The target was a DUF3037 domain-containing protein.

Target sequence: MSDKFLYEYAVLRIVPRVEREEFINAGVVLYCPSRGFLSCCIELDPQRLRALCAETDPAEVQAYLDAFRQICVGNRQCGSPIAALPAASRFRWLTATRSTVLQTSRVHPGFCTDPGETLRMLFEQQVK

Starting binder sequence: NSLKKLLKSFFLKRLAEFKELFKRFGGDKELIDAYFKYMEEEKEEIIELIKEDDDDDDDDDEDIKEIEKAFKKVKKYFKKNR

Here is the predicted structure of the unmutated complex.
């Protein structure tokens, strides 16, 4: 019926103690290059975070998530030079493997007709 | 500059992980074909970024050769197993 477009998504993970490999999901980032779409939905659940690691400062975690969002939208004023790169490069940087408190899942490709709707659906399924 | 080297490194790692992605999604021929085509387009974009910034000219040819070599291996794997 409608045209479909290749996308890639990843799930944002909060990993308070990286060596334990325990995490909670806190968002989804989705990239649909043919539609010029790169966006994320983010929500930190303080109850899940506290249950996982009571010692973790939620404000520090939220700061990681805020920085992620600023790079995702391409805000050149956020202090990261990554934010000035093309969307493809920003997506690859955002989803690269890291040993920090904020990580992502592996990237999952798919087809969508509406990347904004797909992002919202994935967020509801994976984070809420 | 160090940012370009970082982005090259991430692209090379993505290429090295292609076999694992192919195992998960290669049964969907339309999807894996679209993914590979986009990966080739992304390769060209990264090469153009390296070429446009002449600040590190002596490193640029090595970076491009490394990217092309890694992509050639992925392309060979893709064509053989598609």

Nothing here was measured: every structure and every effect on binding is a prediction.

## Design 1: position 34

The first substitution was A34→N, and predicted binding was far weaker than for the starting binder. A34, in the binder's second helix, had rested against the target's F111. With asparagine there, the binder could not be placed reliably on the target. A larger, polar side chain probably fitted poorly against the aromatic ring. The starting binder remained the parent, the best design so far and the base for the next substitution.

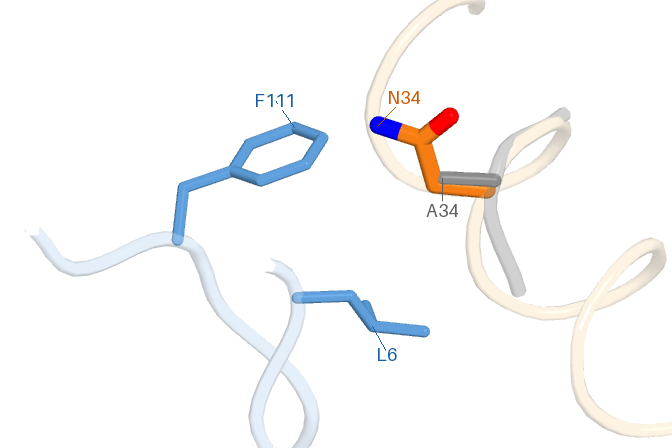
A34→N overlaid on the parent's pose near target L6 and F111, with the old side chain gray, the new one orange and target residues blue. Here and below, any dashes link polar atoms that lie close in one sampled model; the description keeps to bonds found in a majority of the models.

## Design 2: positions 17 and 38

With E17→Q and Y38→Q together, predicted binding improved. In helix 1, E17 had made no lasting contact, and Q17 only grazed target T97. In helix 2, Y38 had lain against target L6, Y31 and P33 and hydrogen-bonded to Y31. The slimmer Q38 kept L6 and P33 but let go of Y31. These contacts did not explain the gain, and neither substitution could be credited alone. Both were carried forward in the new parent.

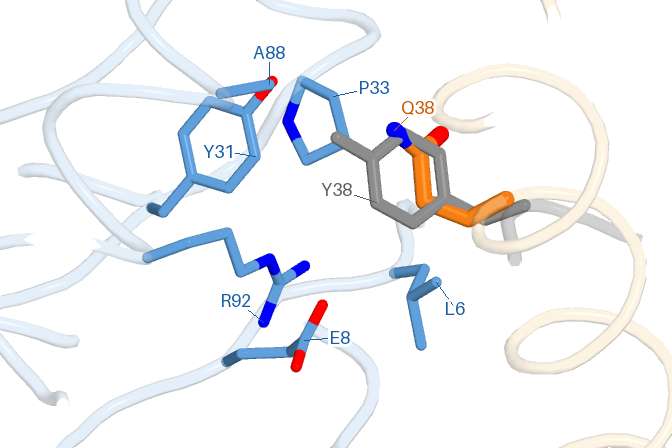
Y38→Q with target L6, E8, Y31, P33, A88 and R92.

## Design 3: position 38

Q38→W came out as a predicted loss. Tryptophan kept target L6 and P33 and also reached Y7, E8 and Y31. Elsewhere, binder F10 traded target A96 for R92, binder E42 left target A88, and binder F25 and Y35 picked up contacts. The bulky ring may have pushed the helices into a less favorable seating despite touching more of the target. Q38 stayed.

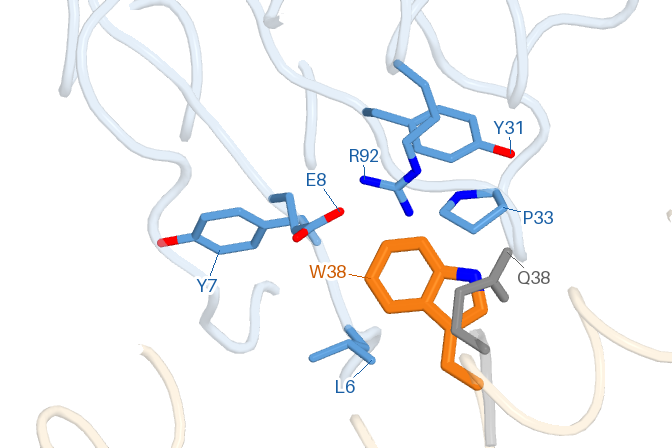
Q38→W with target L6, Y7, E8, Y31, P33 and R92.

## Design 4: position 14

The binder carrying R14→D underperformed the parent in the prediction. R14, in helix 1, had formed a salt bridge with target E8 while lying against the like-charged target R92. Aspartate removed that apparent repulsion and paired with R92 instead, but gave up E8. The original bridge seemed to be worth more than its replacement, so R14 was kept.

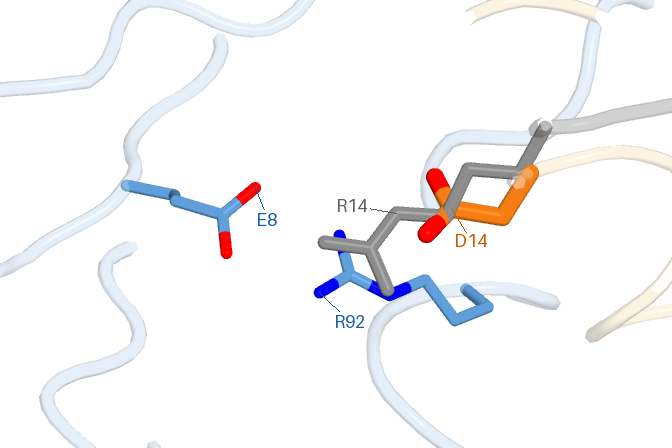
R14→D with target E8 and R92.

## Design 5: positions 34 and 38

Modeling A34→I with Q38→M suggested that binding was greatly impaired. Both new side chains kept their predecessors' target partners: L6 and F111 for position 34, L6 and P33 for position 38. Farther off, binder R24 lost its hydrogen bond to the backbone of target V107, and binder L31 left target G110, although binder Y35 gained a hydrogen bond to target E8. Branched isoleucine may have wedged helix 2 outward, but its effect could not be separated from methionine's. Neither was kept.

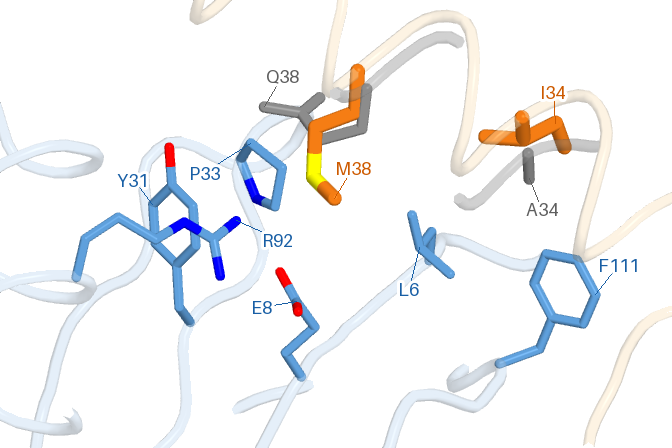
A34→I and Q38→M with target L6, E8, Y31, P33, R92 and F111.

## Design 6: position 49

For L49→M, the predicted binding was essentially unchanged. Leucine and methionine both touched target P86 from the far end of helix 2. The proline apparently accepted either of these similarly sized nonpolar side chains. With nothing gained, the parent kept L49.

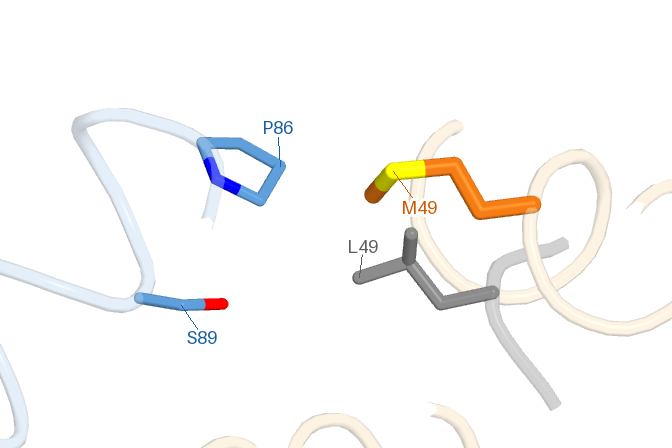
L49→M with target P86 and S89.

## Design 7: position 3

With L3→M, binding was predicted to strengthen. This residue at the start of helix 1 sat against target L85 before and after. Nearby, binder F10 shifted from target A96 toward I82 and R92, and in helix 2, Y35 gained target L6. The longer, more flexible methionine may have let the binder settle better while preserving the hydrophobic contact. This design became the parent.

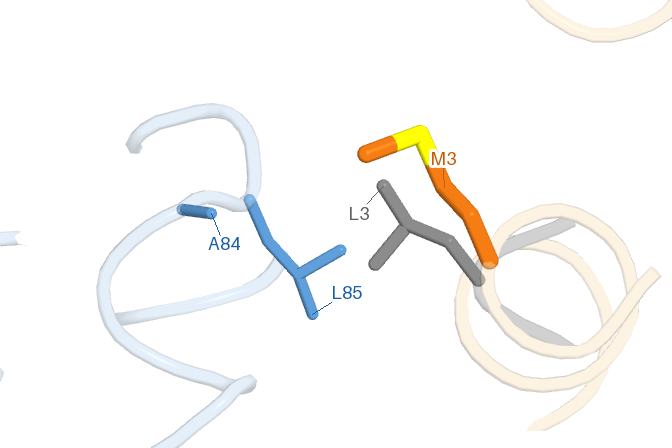
L3→M near target A84 and L85, with the old binder overlaid on the new pose.

## Design 8: position 14

The verdict on R14→F was a large predicted loss. No trustworthy binding arrangement emerged, so there were no new contacts to inspect. Phenylalanine could not replace arginine's salt bridge to target E8, and a rigid, uncharged ring was probably a poor match for the charged E8 and R92 patch. The substitution was dropped.

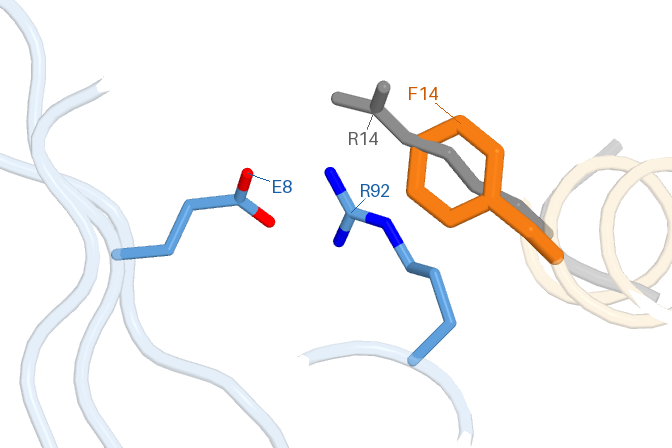
R14→F overlaid on the parent's pose near target E8 and R92.

## Design 9: position 31

With L31→V, the binder was expected to perform far worse than the parent. From helix 2, L31 had covered target P109, G110 and F111, whereas the valine version had no dependable placement. Glycine has no side chain, so the binder presumably needed leucine's reach to fill the space over G110. Valine is shorter and also less comfortable in a helix. L31 stayed.

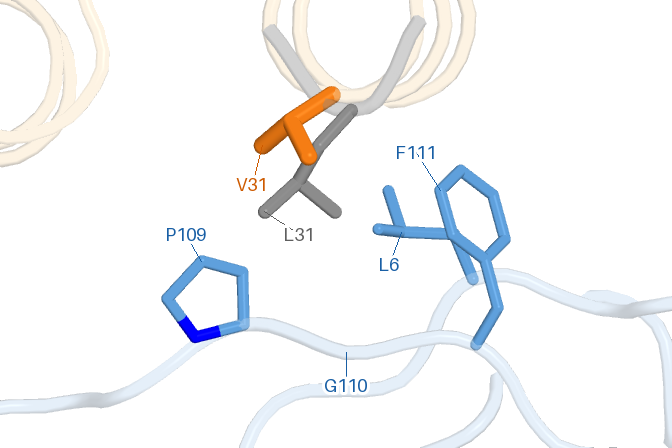
L31→V with target L6, P109, G110 and F111.

## Design 10: position 14

In the model, R14→M appeared to impair binding severely. Methionine still lay along target R92, much as arginine had, but the salt bridge to target E8 was gone. Binder E42 also ended up near E8, bringing like charges together. A long, flexible side chain was apparently not enough without the charge, and R14 was retained.

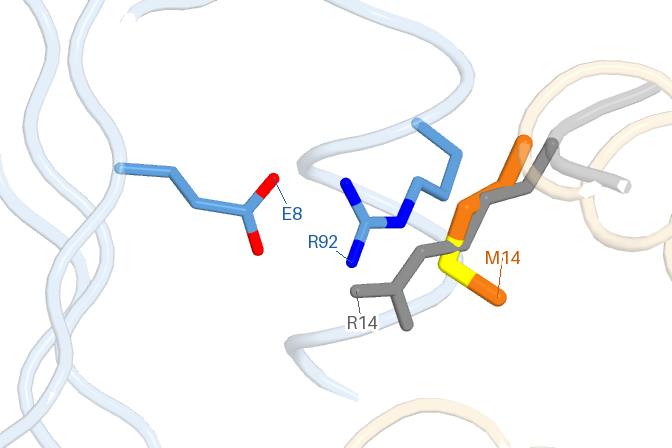
R14→M with target E8 and R92.

## Design 11: position 20

The call on E20→V was weaker predicted binding. E20, in helix 1, had rested against target R106 and formed a salt bridge with it, while valine made no persistent target contact. Among other shifts, binder L21 lost target P109. The glutamate probably both held R106 and offset the positive charge of binder R24 beside it. The parent was unchanged.

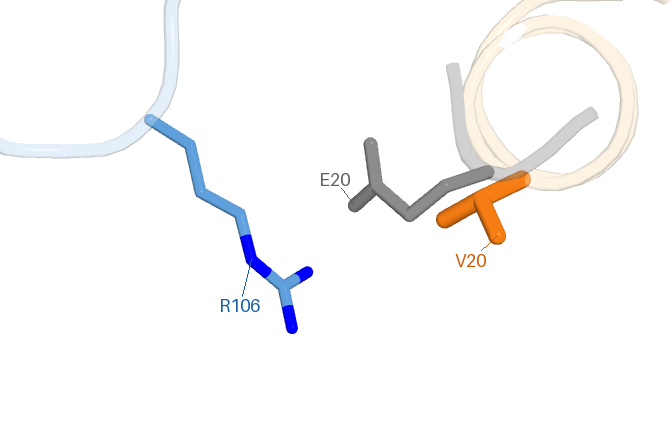
E20→V with target R106.

## Design 12: positions 14 and 24

With R14→F and R24→A combined, predicted binding fell sharply. F14 touched target R92 but had no bridge to E8. R24, late in helix 1, had lain against target R106 and hydrogen-bonded to the backbone of target V107, and alanine did neither. Removing the like-charge pairing with R106 did not rescue the design. Because R14→F alone had already been very damaging, the cost of R24→A remained unclear. Both arginines stayed.

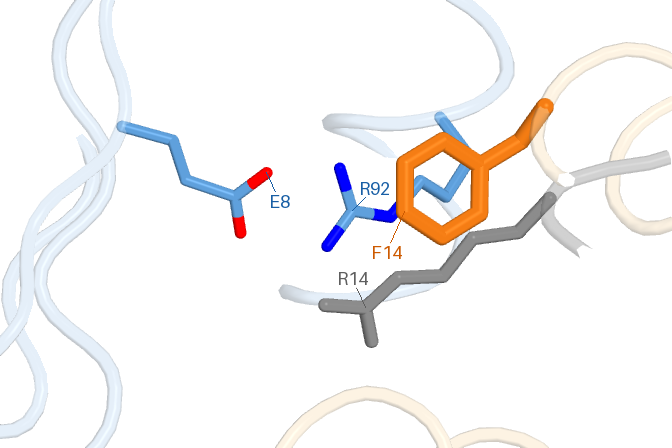
R14→F with target E8 and R92.

## Design 13: position 10

F10→L registered as a predicted gain. In helix 1, F10 had spread across target I82, L85, S89, R92 and W93. Leucine touched only S89, R92 and W93, so added contact was not the explanation. The smaller side chain may have fitted more easily beside W93 while staying hydrophobic, and leucine also favors helices. This design became the parent.

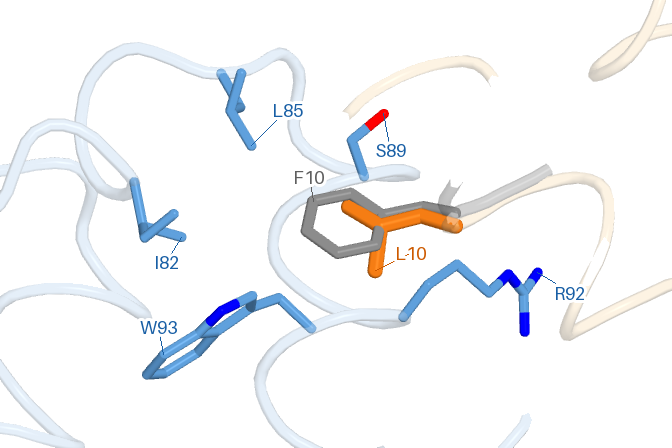
F10→L with target I82, L85, S89, R92 and W93.

## Design 14: positions 9 and 67

The binder with S9→Q and I67→V was predicted to perform about like the parent. Neither position 9 in helix 1 nor position 67 in helix 3 engaged the target consistently, before or after. Binder F25 lost its contact with target H108 at no evident cost. The pair seemed tolerated but was not carried forward.

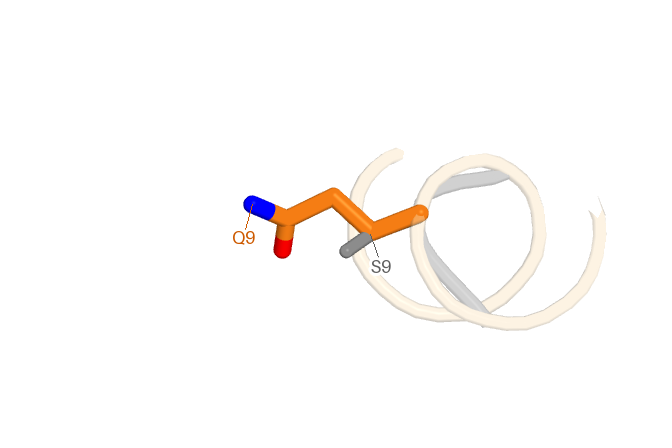
S9→Q, with no target residue close enough to be drawn.

## Design 15: position 63

When D63→L was modeled, it appeared to impair binding. Neither side chain made lasting contact with the target from this site in helix 3. Even so, binder L7 lost target P86 and binder F25 lost target H108, while binder Y35 gained a hydrogen bond to target E8. Any effect was presumably indirect, perhaps through the binder's own fold, and the contacts gave no clear cause. D63 stayed.

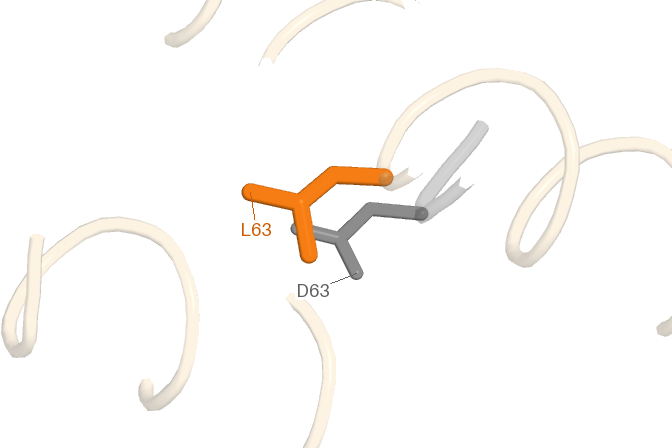
D63→L, with no target residue close enough to be drawn.

## Design 16: position 74

For V74→L, predicted binding weakened. This helix 3 position was also off the interface, yet helix 1 shifted: binder L6 moved from target L85 to W93, binder L7 moved from target P86 to L85, and binder L10 lost target S89. Binder E42 also approached the like-charged target E8. The larger leucine may have altered how the binder's helices fitted together. It was not kept.

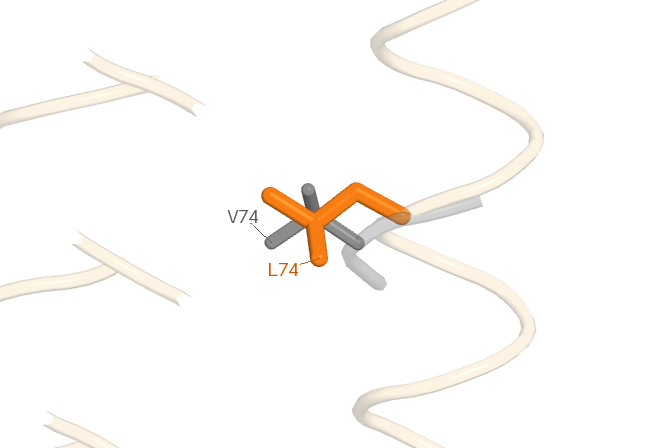
V74→L, with no target residue close enough to be drawn.

## Design 17: position 34

With A34→Y, predicted binding became much weaker. Alanine had sat against target F111, and the tyrosine version could not be positioned with any certainty. Stacking one ring on another might sound attractive, but there was probably no room. Every design that enlarged position 34, whether with a polar, branched or aromatic side chain, fared far worse than its parent. A34 stayed.

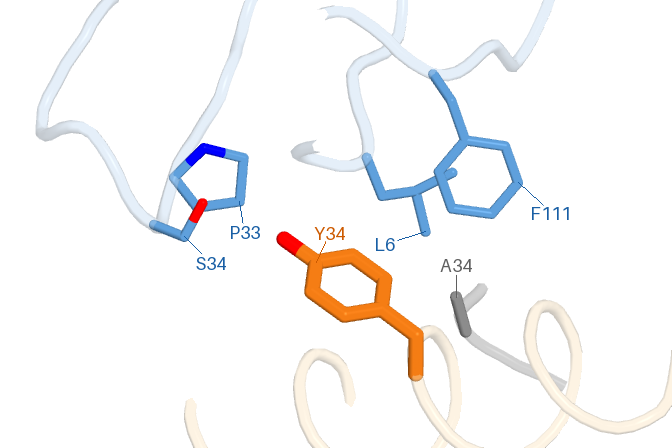
A34→Y with target L6, P33, S34 and F111.

## What the predictions favor

The best binder overall was design 13, carrying L3→M, F10→L, E17→Q and Y38→Q. It was predicted to bind far better than the starting binder, with a confidently modeled interface.

Final sequence: NSMKKLLKSLFLKRLAQFKELFKRFGGDKELIDAYFKQMEEEKEEIIELIKEDDDDDDDDDEDIKEIEKAFKKVKKYFKKNR

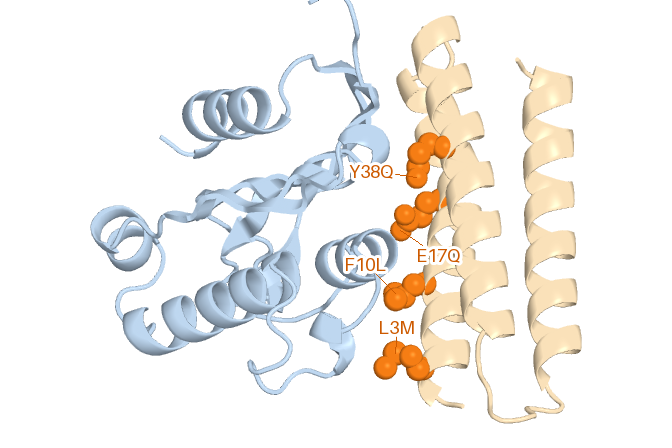
The whole final complex, with the target pale blue, the binder pale orange and side chains that differ from the start shown as orange spheres.

The predictions favored a close nonpolar fit over the target's P109, G110 and F111, with leucine at binder position 31 and a small alanine at 34, supported by binder L21, F25 and Y35. Along target L85 to W93, they favored aliphatic or flexible side chains: methionine at binder position 3, leucine at 10, and either at 49. At binder position 38, facing target L6 and P33, glutamine was preferred to tryptophan.

They also favored matched charges, above all binder R14 with target E8, and also binder E20 with target R106. The salt bridges from binder E30 to target K4 and from binder E42 to target R92 persisted but were never tested. Binder R24, which bonded to the target's V107 backbone, was never changed alone.

The changes to avoid, on these predictions, were enlarging position 34, shortening 31, putting a very bulky ring at 38, and removing the native charge at 14 or 20. Even helix 3 called for care, since leucine at 63 or 74 weakened predicted binding without touching the target.